Engineer: The target is a DUF3764 domain-containing protein from a Deltaproteobacteria bacterium: MKILASAKITKGWDHWKSVFESDRHKQIRSDAGVDVVGYGYHPETGRAYVVQEVVSMETMQKVMVENQNALDEVGVDMSTMQMIPLEG

The starting nanobody, numbered sequentially, is: DVQLVESGGGLVQPGGSLRLSCAASGDIPIIFKMGWYRQAPGKQRELVATITSKGSGNYADSVKGRFTISRDNAKNTVYLQMNSLRPEDTAVYYCNALIFLRGGSAEGYWGQGTLVTVSS

This is the structural model for those sequences.
């Protein structure tokens, strides 16, 4: 299923992008069945946005629970995490 | 609807111990993280400890070695064992949980607080 994920970032856009595109984080997503369609940053809100294909919403939530260290490394404020299912 | 209920606060002498409990109840799909915060009179609320789903604890420097956070995932309950209590630990202690909603978003919940007083 396709989702739009977003959260406020805590370590800056350049850092977020660098870590998100790293081989380590690509491997984490590949192992979890996550395919990134696209991503971007909204400076006025400080939020990063990712469109991605995932197995299910529940599976994606569990992946985030299991990979809290990776989320800390990329620098997201999980209290602001939003995930919206998309048709398409 | 999610509710957090703290218990275990009270009056204790310096050097004493207390154990706080916080039970999460209601329609709880997935808990991301739980923790304890405290607020002393005239001060801002501060982090005391957090615990991950895997049981790894993280602590404020002021409580390291004296406080231990733990959880029972089956009961959606977090505990704070407080040893070697000092007068400066006097505060209202608040439970916090970050929970994924069924719609996919995360939301923070707070308990009402439990008062801990450390006094001779």
């Amino acid at each position: 299923m396709k989702i739009l994920a977003s959260a406020k970032i805590t370590k800056g856009w350049d850092h977020w992008k660098s870590v998100f595109e790293s081989d380590r984080h690509k491997q984490i997503r590949s192992d979890a069945g996550v395919d990134v369609v696209g991503y971007g940053y909204h400076p006025e809100t400080g939020r990063a946005y990712v469109v991605q294909e995932v197995v299910s919403m529940e599976t994606m939530q569990k992946v985030m629970v299991e990979n809290q260290n990776a989320l800390d490394e990329v620098g997201v404020d999980m209290s602001t995490m939003q995930m919206i299912p998309l048709e398409g | 609807d999610v509710q957090l209920v703290e218990s275990g606060g009270g009056l204790v002498q310096p050097g004493g111990s207390l154990r706080l409990s916080c039970a999460a109840s209601g329609d709880i799909p997935i808990i991301f993280k739980m923790g304890w915060y405290r607020q002393a009179p005239g001060k801002q609320r501060e982090l005391v400890a957090t615990i991950t789903s895997k049981g790894s604890g993280n602590y404020a420097d002021s409580v390291k070695g004296r406080f231990t956070i733990s959880r029972d995932n089956a009961k959606n309950t977090v505990y704070l064992q407080m040893n070697s209590l000092r007068p400066e630990d006097t505060a209202v202690y608040y439970c916090n949980a970050l929970i994924f909603l069924r719609g996919g978003s995360a939301e923070g919940y707070w308990g009402q607080g439990t008062l801990v007083t450390v006094s001779s």

How does it sit?

Analyst: Every structure and binding outcome here is computed, not measured. The binder's F32 in CDR1 and F100 in CDR3 rest on a largely hydrophobic target patch around M64, V65 and M78. In CDR2, binder T52 touches target Q68, and binder K54 forms a salt bridge with target E66.

Engineer: Take L98→I, G103→V and S105→T in CDR3. L98 packs against the target's M78 and S79, while the other two graze the region around M83. Should these swaps be avoided?

Analyst: Yes, predicted binding drops. I98 keeps its contacts and new polar bonds appear elsewhere, but binder F100 loses target M83 and binder L101 loses its backbone hydrogen bond to Q61. Three β-branched residues may distort the loop.

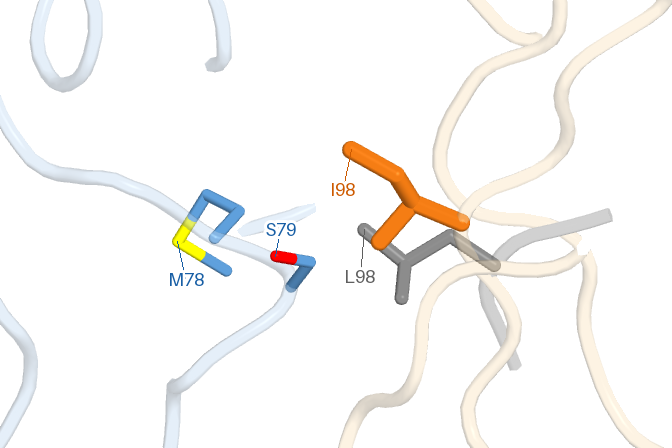
L98→I beside target M78 and S79, with the old side chain gray, the new orange and target residues blue. In every panel, a dashed line is a polar contact in that particular model; the discussion ignores those that don't recur across predictions.

Engineer: Consider F32→S with K33→Q. F32 lies against target M64, V65, Q68, L71 and M78; K33 brushes Q68. Would this candidate outcompete the parent sequence?

Analyst: No, it is predicted to lose badly, with no reliable docking. Serine probably leaves the hydrophobic patch uncovered, though K33→Q may contribute.

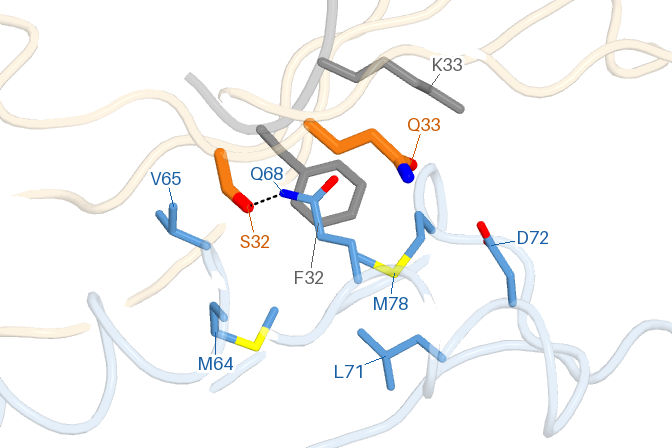
F32→S and K33→Q with target M64, V65, Q68, L71, D72 and M78.

Engineer: Does pairing F32→S with L98→A, trimming both side chains that flank target M78, loosen the hold?

Analyst: Yes, the modelled hold is much weaker. A98 still reaches M78 and S79, and S32 hydrogen-bonds to Q68, but the ring's packing is gone. Polar bonds seem a poor substitute for it.

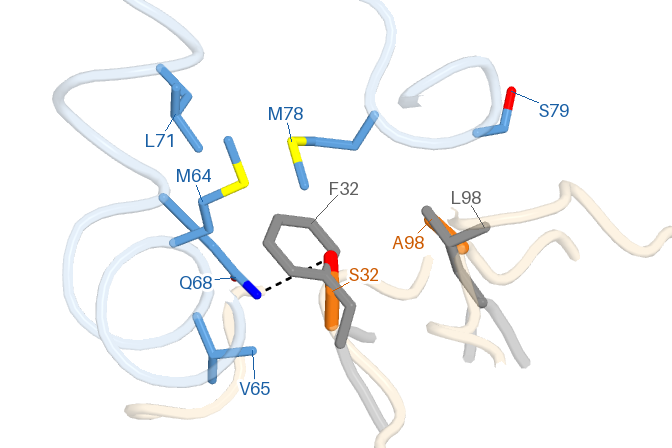
F32→S and L98→A amid target M64, V65, Q68, L71, M78 and S79.

Engineer: Suppose I order F32→Y, S53→G and S105→N. F32 covers the hydrophobic patch, S53 skims target V65 and Q68, and S105 skims M81 through M83. Better or worse?

Analyst: Better by prediction, so this becomes the parent sequence. Y32 preserves the ring's contacts, and G53 remains peripheral. N105 packs against target Q82 and hydrogen-bonds to M83's backbone. Its longer amide may secure CDR3 to that strand, but no swap is isolated.

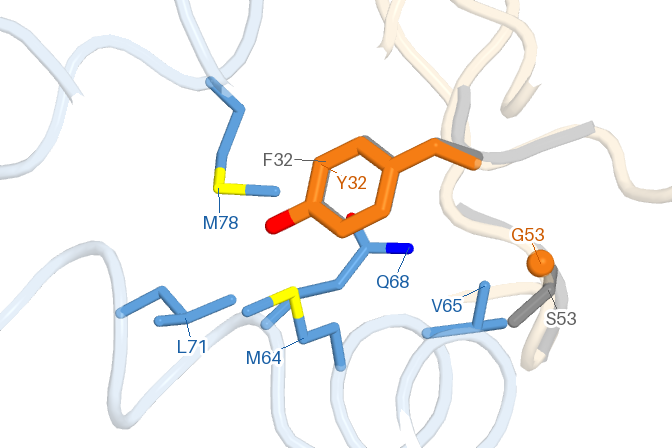
F32→Y and S53→G near target M64, V65, Q68, L71 and M78.

Engineer: Neither G57 in CDR2 nor E107 in CDR3 has a lasting target contact. Do G57→L and E107→K destabilize the association?

Analyst: No, computed stability is about the same. Neither new side chain engages the target, and the parent sequence stays.

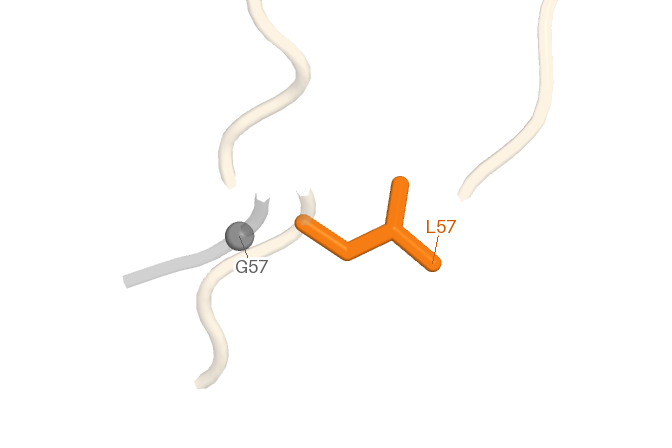
G57→L, with no target residue near enough to draw.

Engineer: Y32 and F100 share target M64, V65 and M78, and F100 also reaches Q61 and M83. Should I avoid Y32→L with F100→L?

Analyst: Yes, predicted binding falls sharply, and no dependable pose emerges. Leucine is hydrophobic too, so ring size and flatness probably matter at one or both positions.

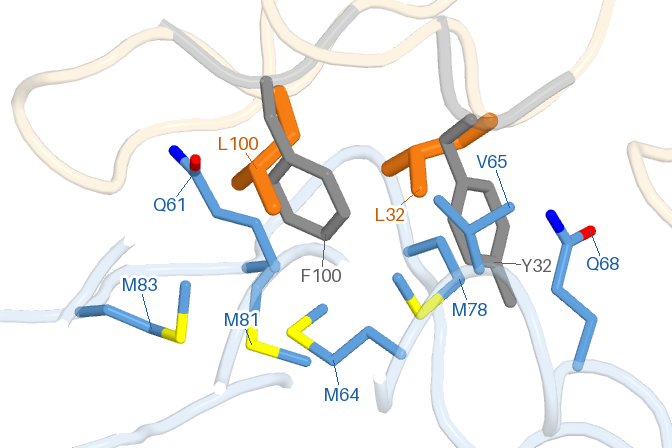
Y32→L and F100→L with target Q61, M64, V65, Q68, M78, M81 and M83.

Engineer: Would I30→Y with F100→H beat the parent sequence? I30 leans on target Q61 and K62, beside F100's patch.

Analyst: No, it is expected to lose heavily, and its placement is uncertain. Histidine may be too small and polar among the methionines, or tyrosine may crowd the target's helix.

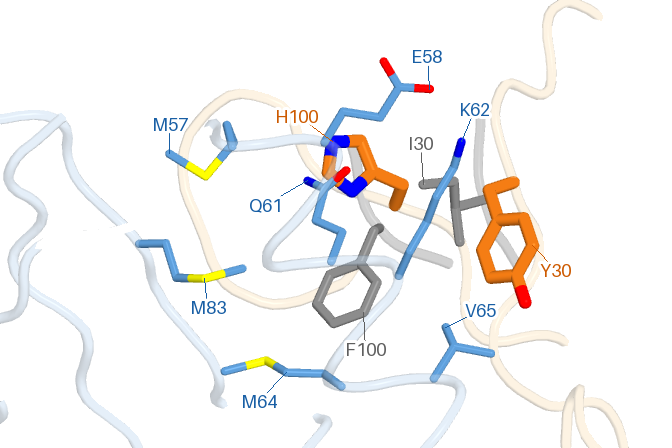
F100→H and I30→Y overlaid on the parent's pose, with target M57, E58, Q61, K62, M64, V65 and M83.

Engineer: Do P29→S in CDR1 and E107→K weaken the grip? Neither current residue steadily touches the target.

Analyst: No, the modelled grip firms up, and both carry forward. S29 hydrogen-bonds to target Q61, binder I30 gains V65, and K107 only grazes S79. Serine, offering a hydroxyl and a freer backbone, is the likelier cause, since E107→K belongs to an earlier neutral pair.

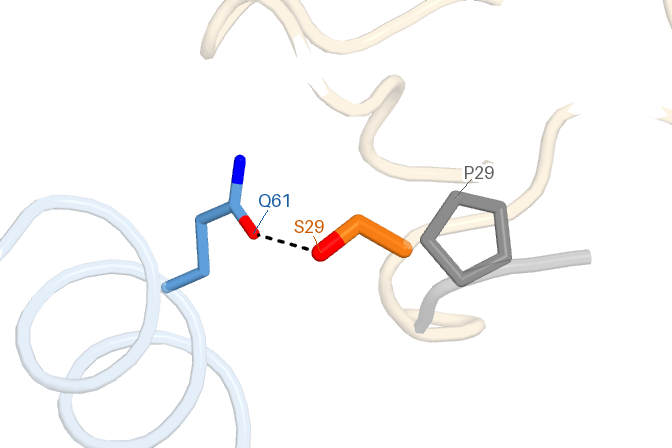
P29→S beside target Q61.

Engineer: G53 skims target V65 and Q68, and A106 shares a backbone hydrogen bond with M81. If I order G53→D with A106→P, is binding better or worse?

Analyst: Neither; the prediction is about level, so the parent sequence stands. D53 packs against V65 and hydrogen-bonds to Q68. P106, lacking an amide hydrogen, trades the M81 bond for packing. Binder G104 gains a bond to Q61, while F100 loses M78. Gains and losses may cancel.

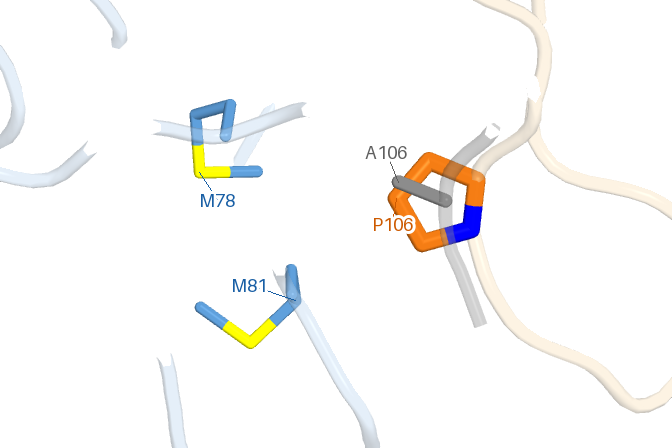
A106→P beside target M78 and M81.

Engineer: Do G103→N and G108→E make the complex less stable? G103 brushes target M57 and M83; G108 has no regular contact.

Analyst: No, predicted stability hardly moves, and neither is kept. N103 only skims M83 and E108 finds no partner, suggesting both are peripheral.

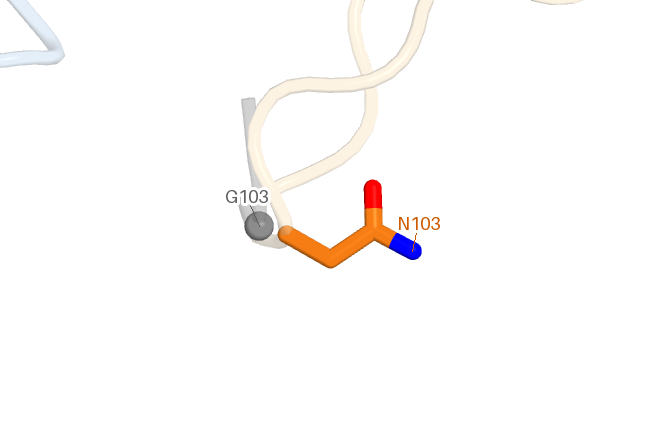
G103→N, with no target residue within drawing range.

Engineer: Should S56→D with G57→L be avoided? Both CDR2 positions lack steady target contacts.

Analyst: No, the pair boosts predicted binding and joins the parent sequence. Neither new residue engages the target, so contacts don't explain the gain.

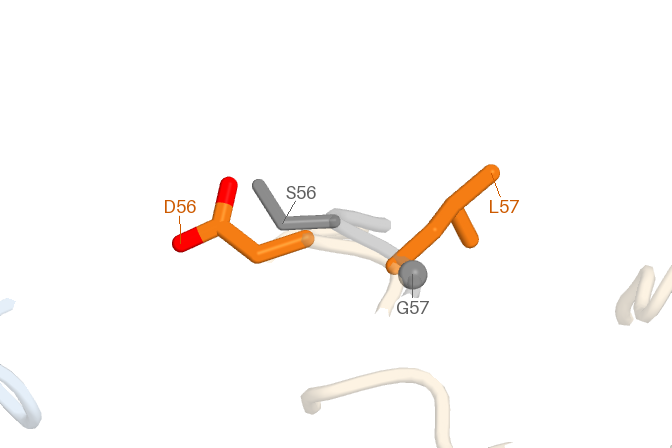
S56→D and G57→L, with no target residue close enough to show.

Engineer: L101 and A106 hydrogen-bond through their backbones to target Q61 and M81, respectively. Would L101→V with A106→G outcompete the parent sequence?

Analyst: No, it is predicted to trail far behind. G106 keeps its bond, but V101 loses its own and scarcely reaches Q61. Valine's branching or glycine's flexibility may unsettle CDR3.

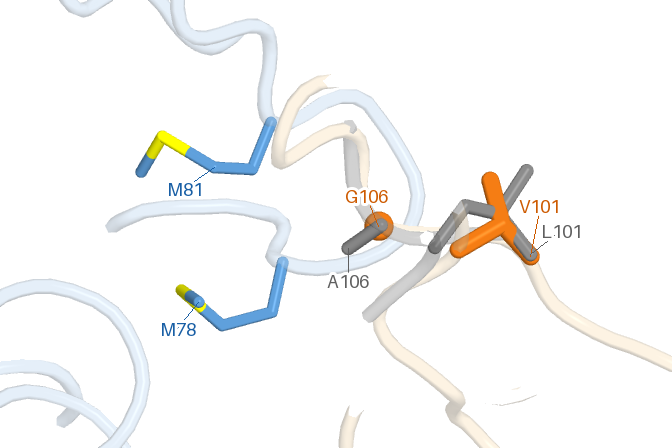
A106→G and L101→V, with target M78 and M81.

Engineer: Do G53→K, near target V65 and Q68, and A106→N, at the backbone bond to M81, reduce the hold?

Analyst: Yes, drastically in the prediction, leaving no trustworthy pose. Lysine may fit poorly against the helix, or asparagine may be too polar beside the methionines.

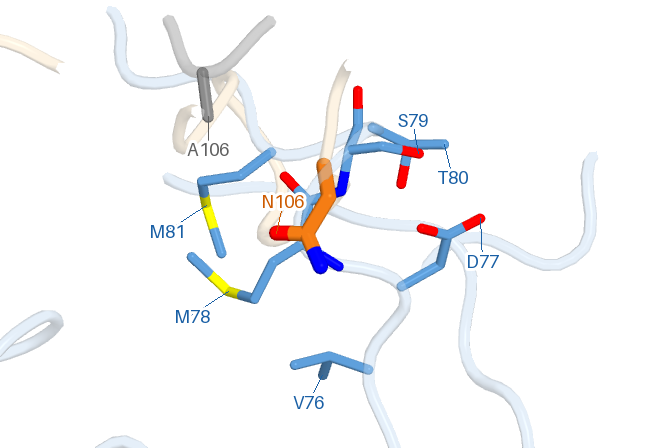
A106→N overlaid on the parent's pose, with target V76 through M81.

Engineer: What if I order Y32→S, F100→L and G104→A? The rings cover the hydrophobic patch, and G104 grazes target M57, Q61 and M83. Better or worse?

Analyst: Far worse, as computed, with no convincing binding mode. Removing both rings again seems the likeliest cause, though alanine's part is unknown.

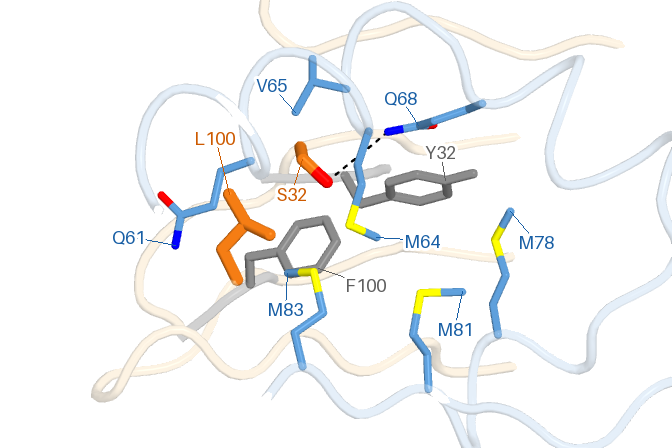
Y32→S and F100→L with target Q61, M64, V65, Q68, M78, M81 and M83.

Engineer: S29 hydrogen-bonds to target Q61, K54 now packs against E66, and L98 against M78 and S79. Do S29→A, K54→R and L98→N destabilize the association?

Analyst: Yes, predicted stability plunges. A29 loses the hydrogen bond, and N98 leaves M78 and merely brushes S79. New bonds from R54 to E66's backbone and from binder G53 to Q68 apparently cannot compensate.

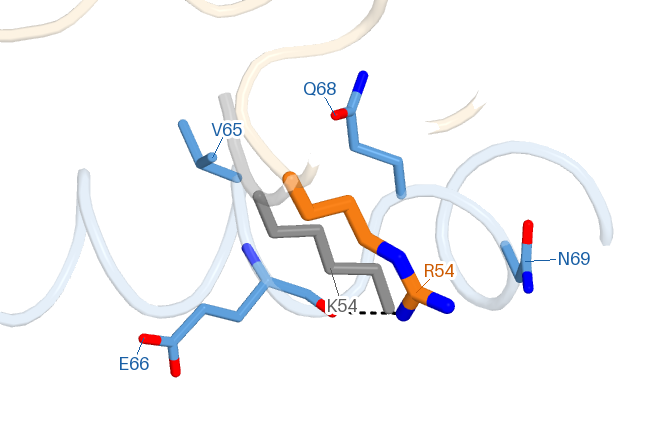
K54→R near target V65, E66, Q68 and N69.

Engineer: Should I avoid S29→Y, K33→S and A106→I? S29 bonds to target Q61, A106 to M81, and K33 now has no stable contact.

Analyst: Yes, expected binding declines. I106 keeps its bond and adds packing with M78, S79 and M81, but Y29 loses the Q61 bond. Binder I30 also loses V65, and F100 loses M78. The added bulk may displace existing contacts.

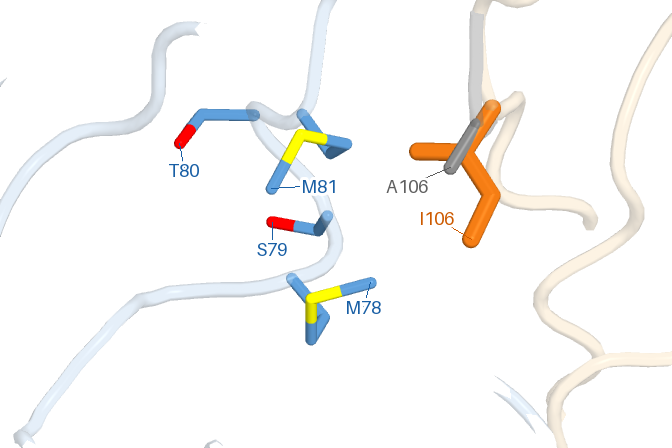
A106→I beside target M78, S79, T80 and M81.

Engineer: Would Y32→W, L98→Q and A106→M beat the parent sequence? Y32 and L98 both touch target M78, and A106 pairs with M81.

Analyst: No, it is predicted to lose. W32 retains the ring's contacts, and M106 keeps its bond while packing against M78 and M81. However, Q98 and binder F100 both lose M78. A polar residue at 98 or crowding from 106 could be responsible.

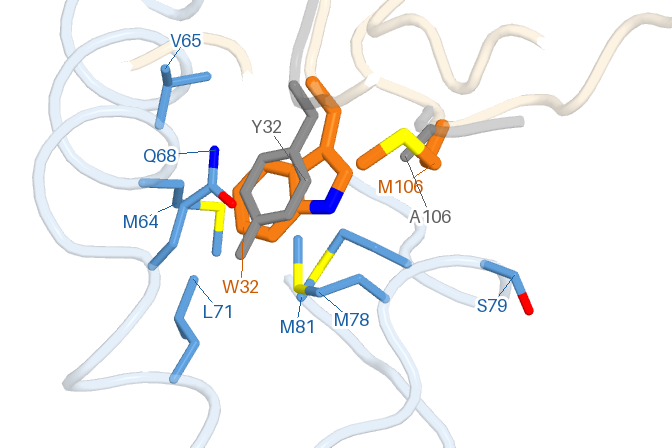
Y32→W and A106→M with target M64, V65, Q68, L71, M78, S79 and M81.

Engineer: Which design is best overall?

Analyst: The one carrying P29→S, F32→Y, S53→G, S56→D, G57→L, S105→N and E107→K. It has a confidently modelled interface and is predicted to bind far better than the start: DVQLVESGGGLVQPGGSLRLSCAASGDISIIYKMGWYRQAPGKQRELVATITGKGDLNYADSVKGRFTISRDNAKNTVYLQMNSLRPEDTAVYYCNALIFLRGGNAKGYWGQGTLVTVSS

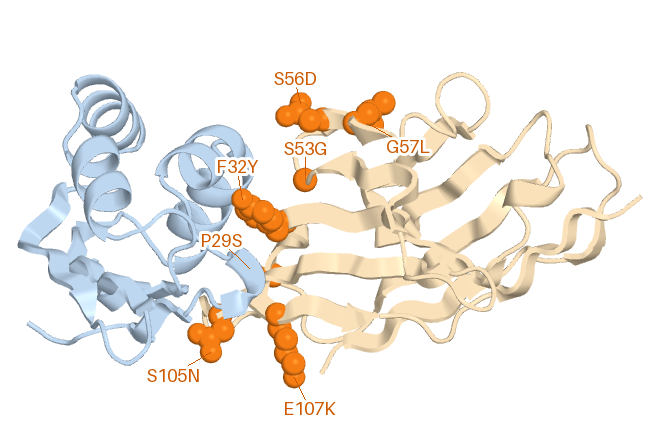
The final complex, with the target pale blue, the binder pale orange and changed side chains as orange spheres.

Engineer: What does this target want from a binder?

Analyst: The predictions favor large aromatics at binder positions 32 and 100, covering target M64, V65 and M78, with hydrophobic I30 and L98 alongside. Around that core, they favor hydrogen bonds from S29 and L101's backbone to target Q61, from N105 to M83's backbone, and from a small A106 to M81's backbone. They disfavor losing either ring, polar residues at 98, and bulk at 106 that may displace F100 from M78. Because swaps come in groups, each single-position preference remains an inference.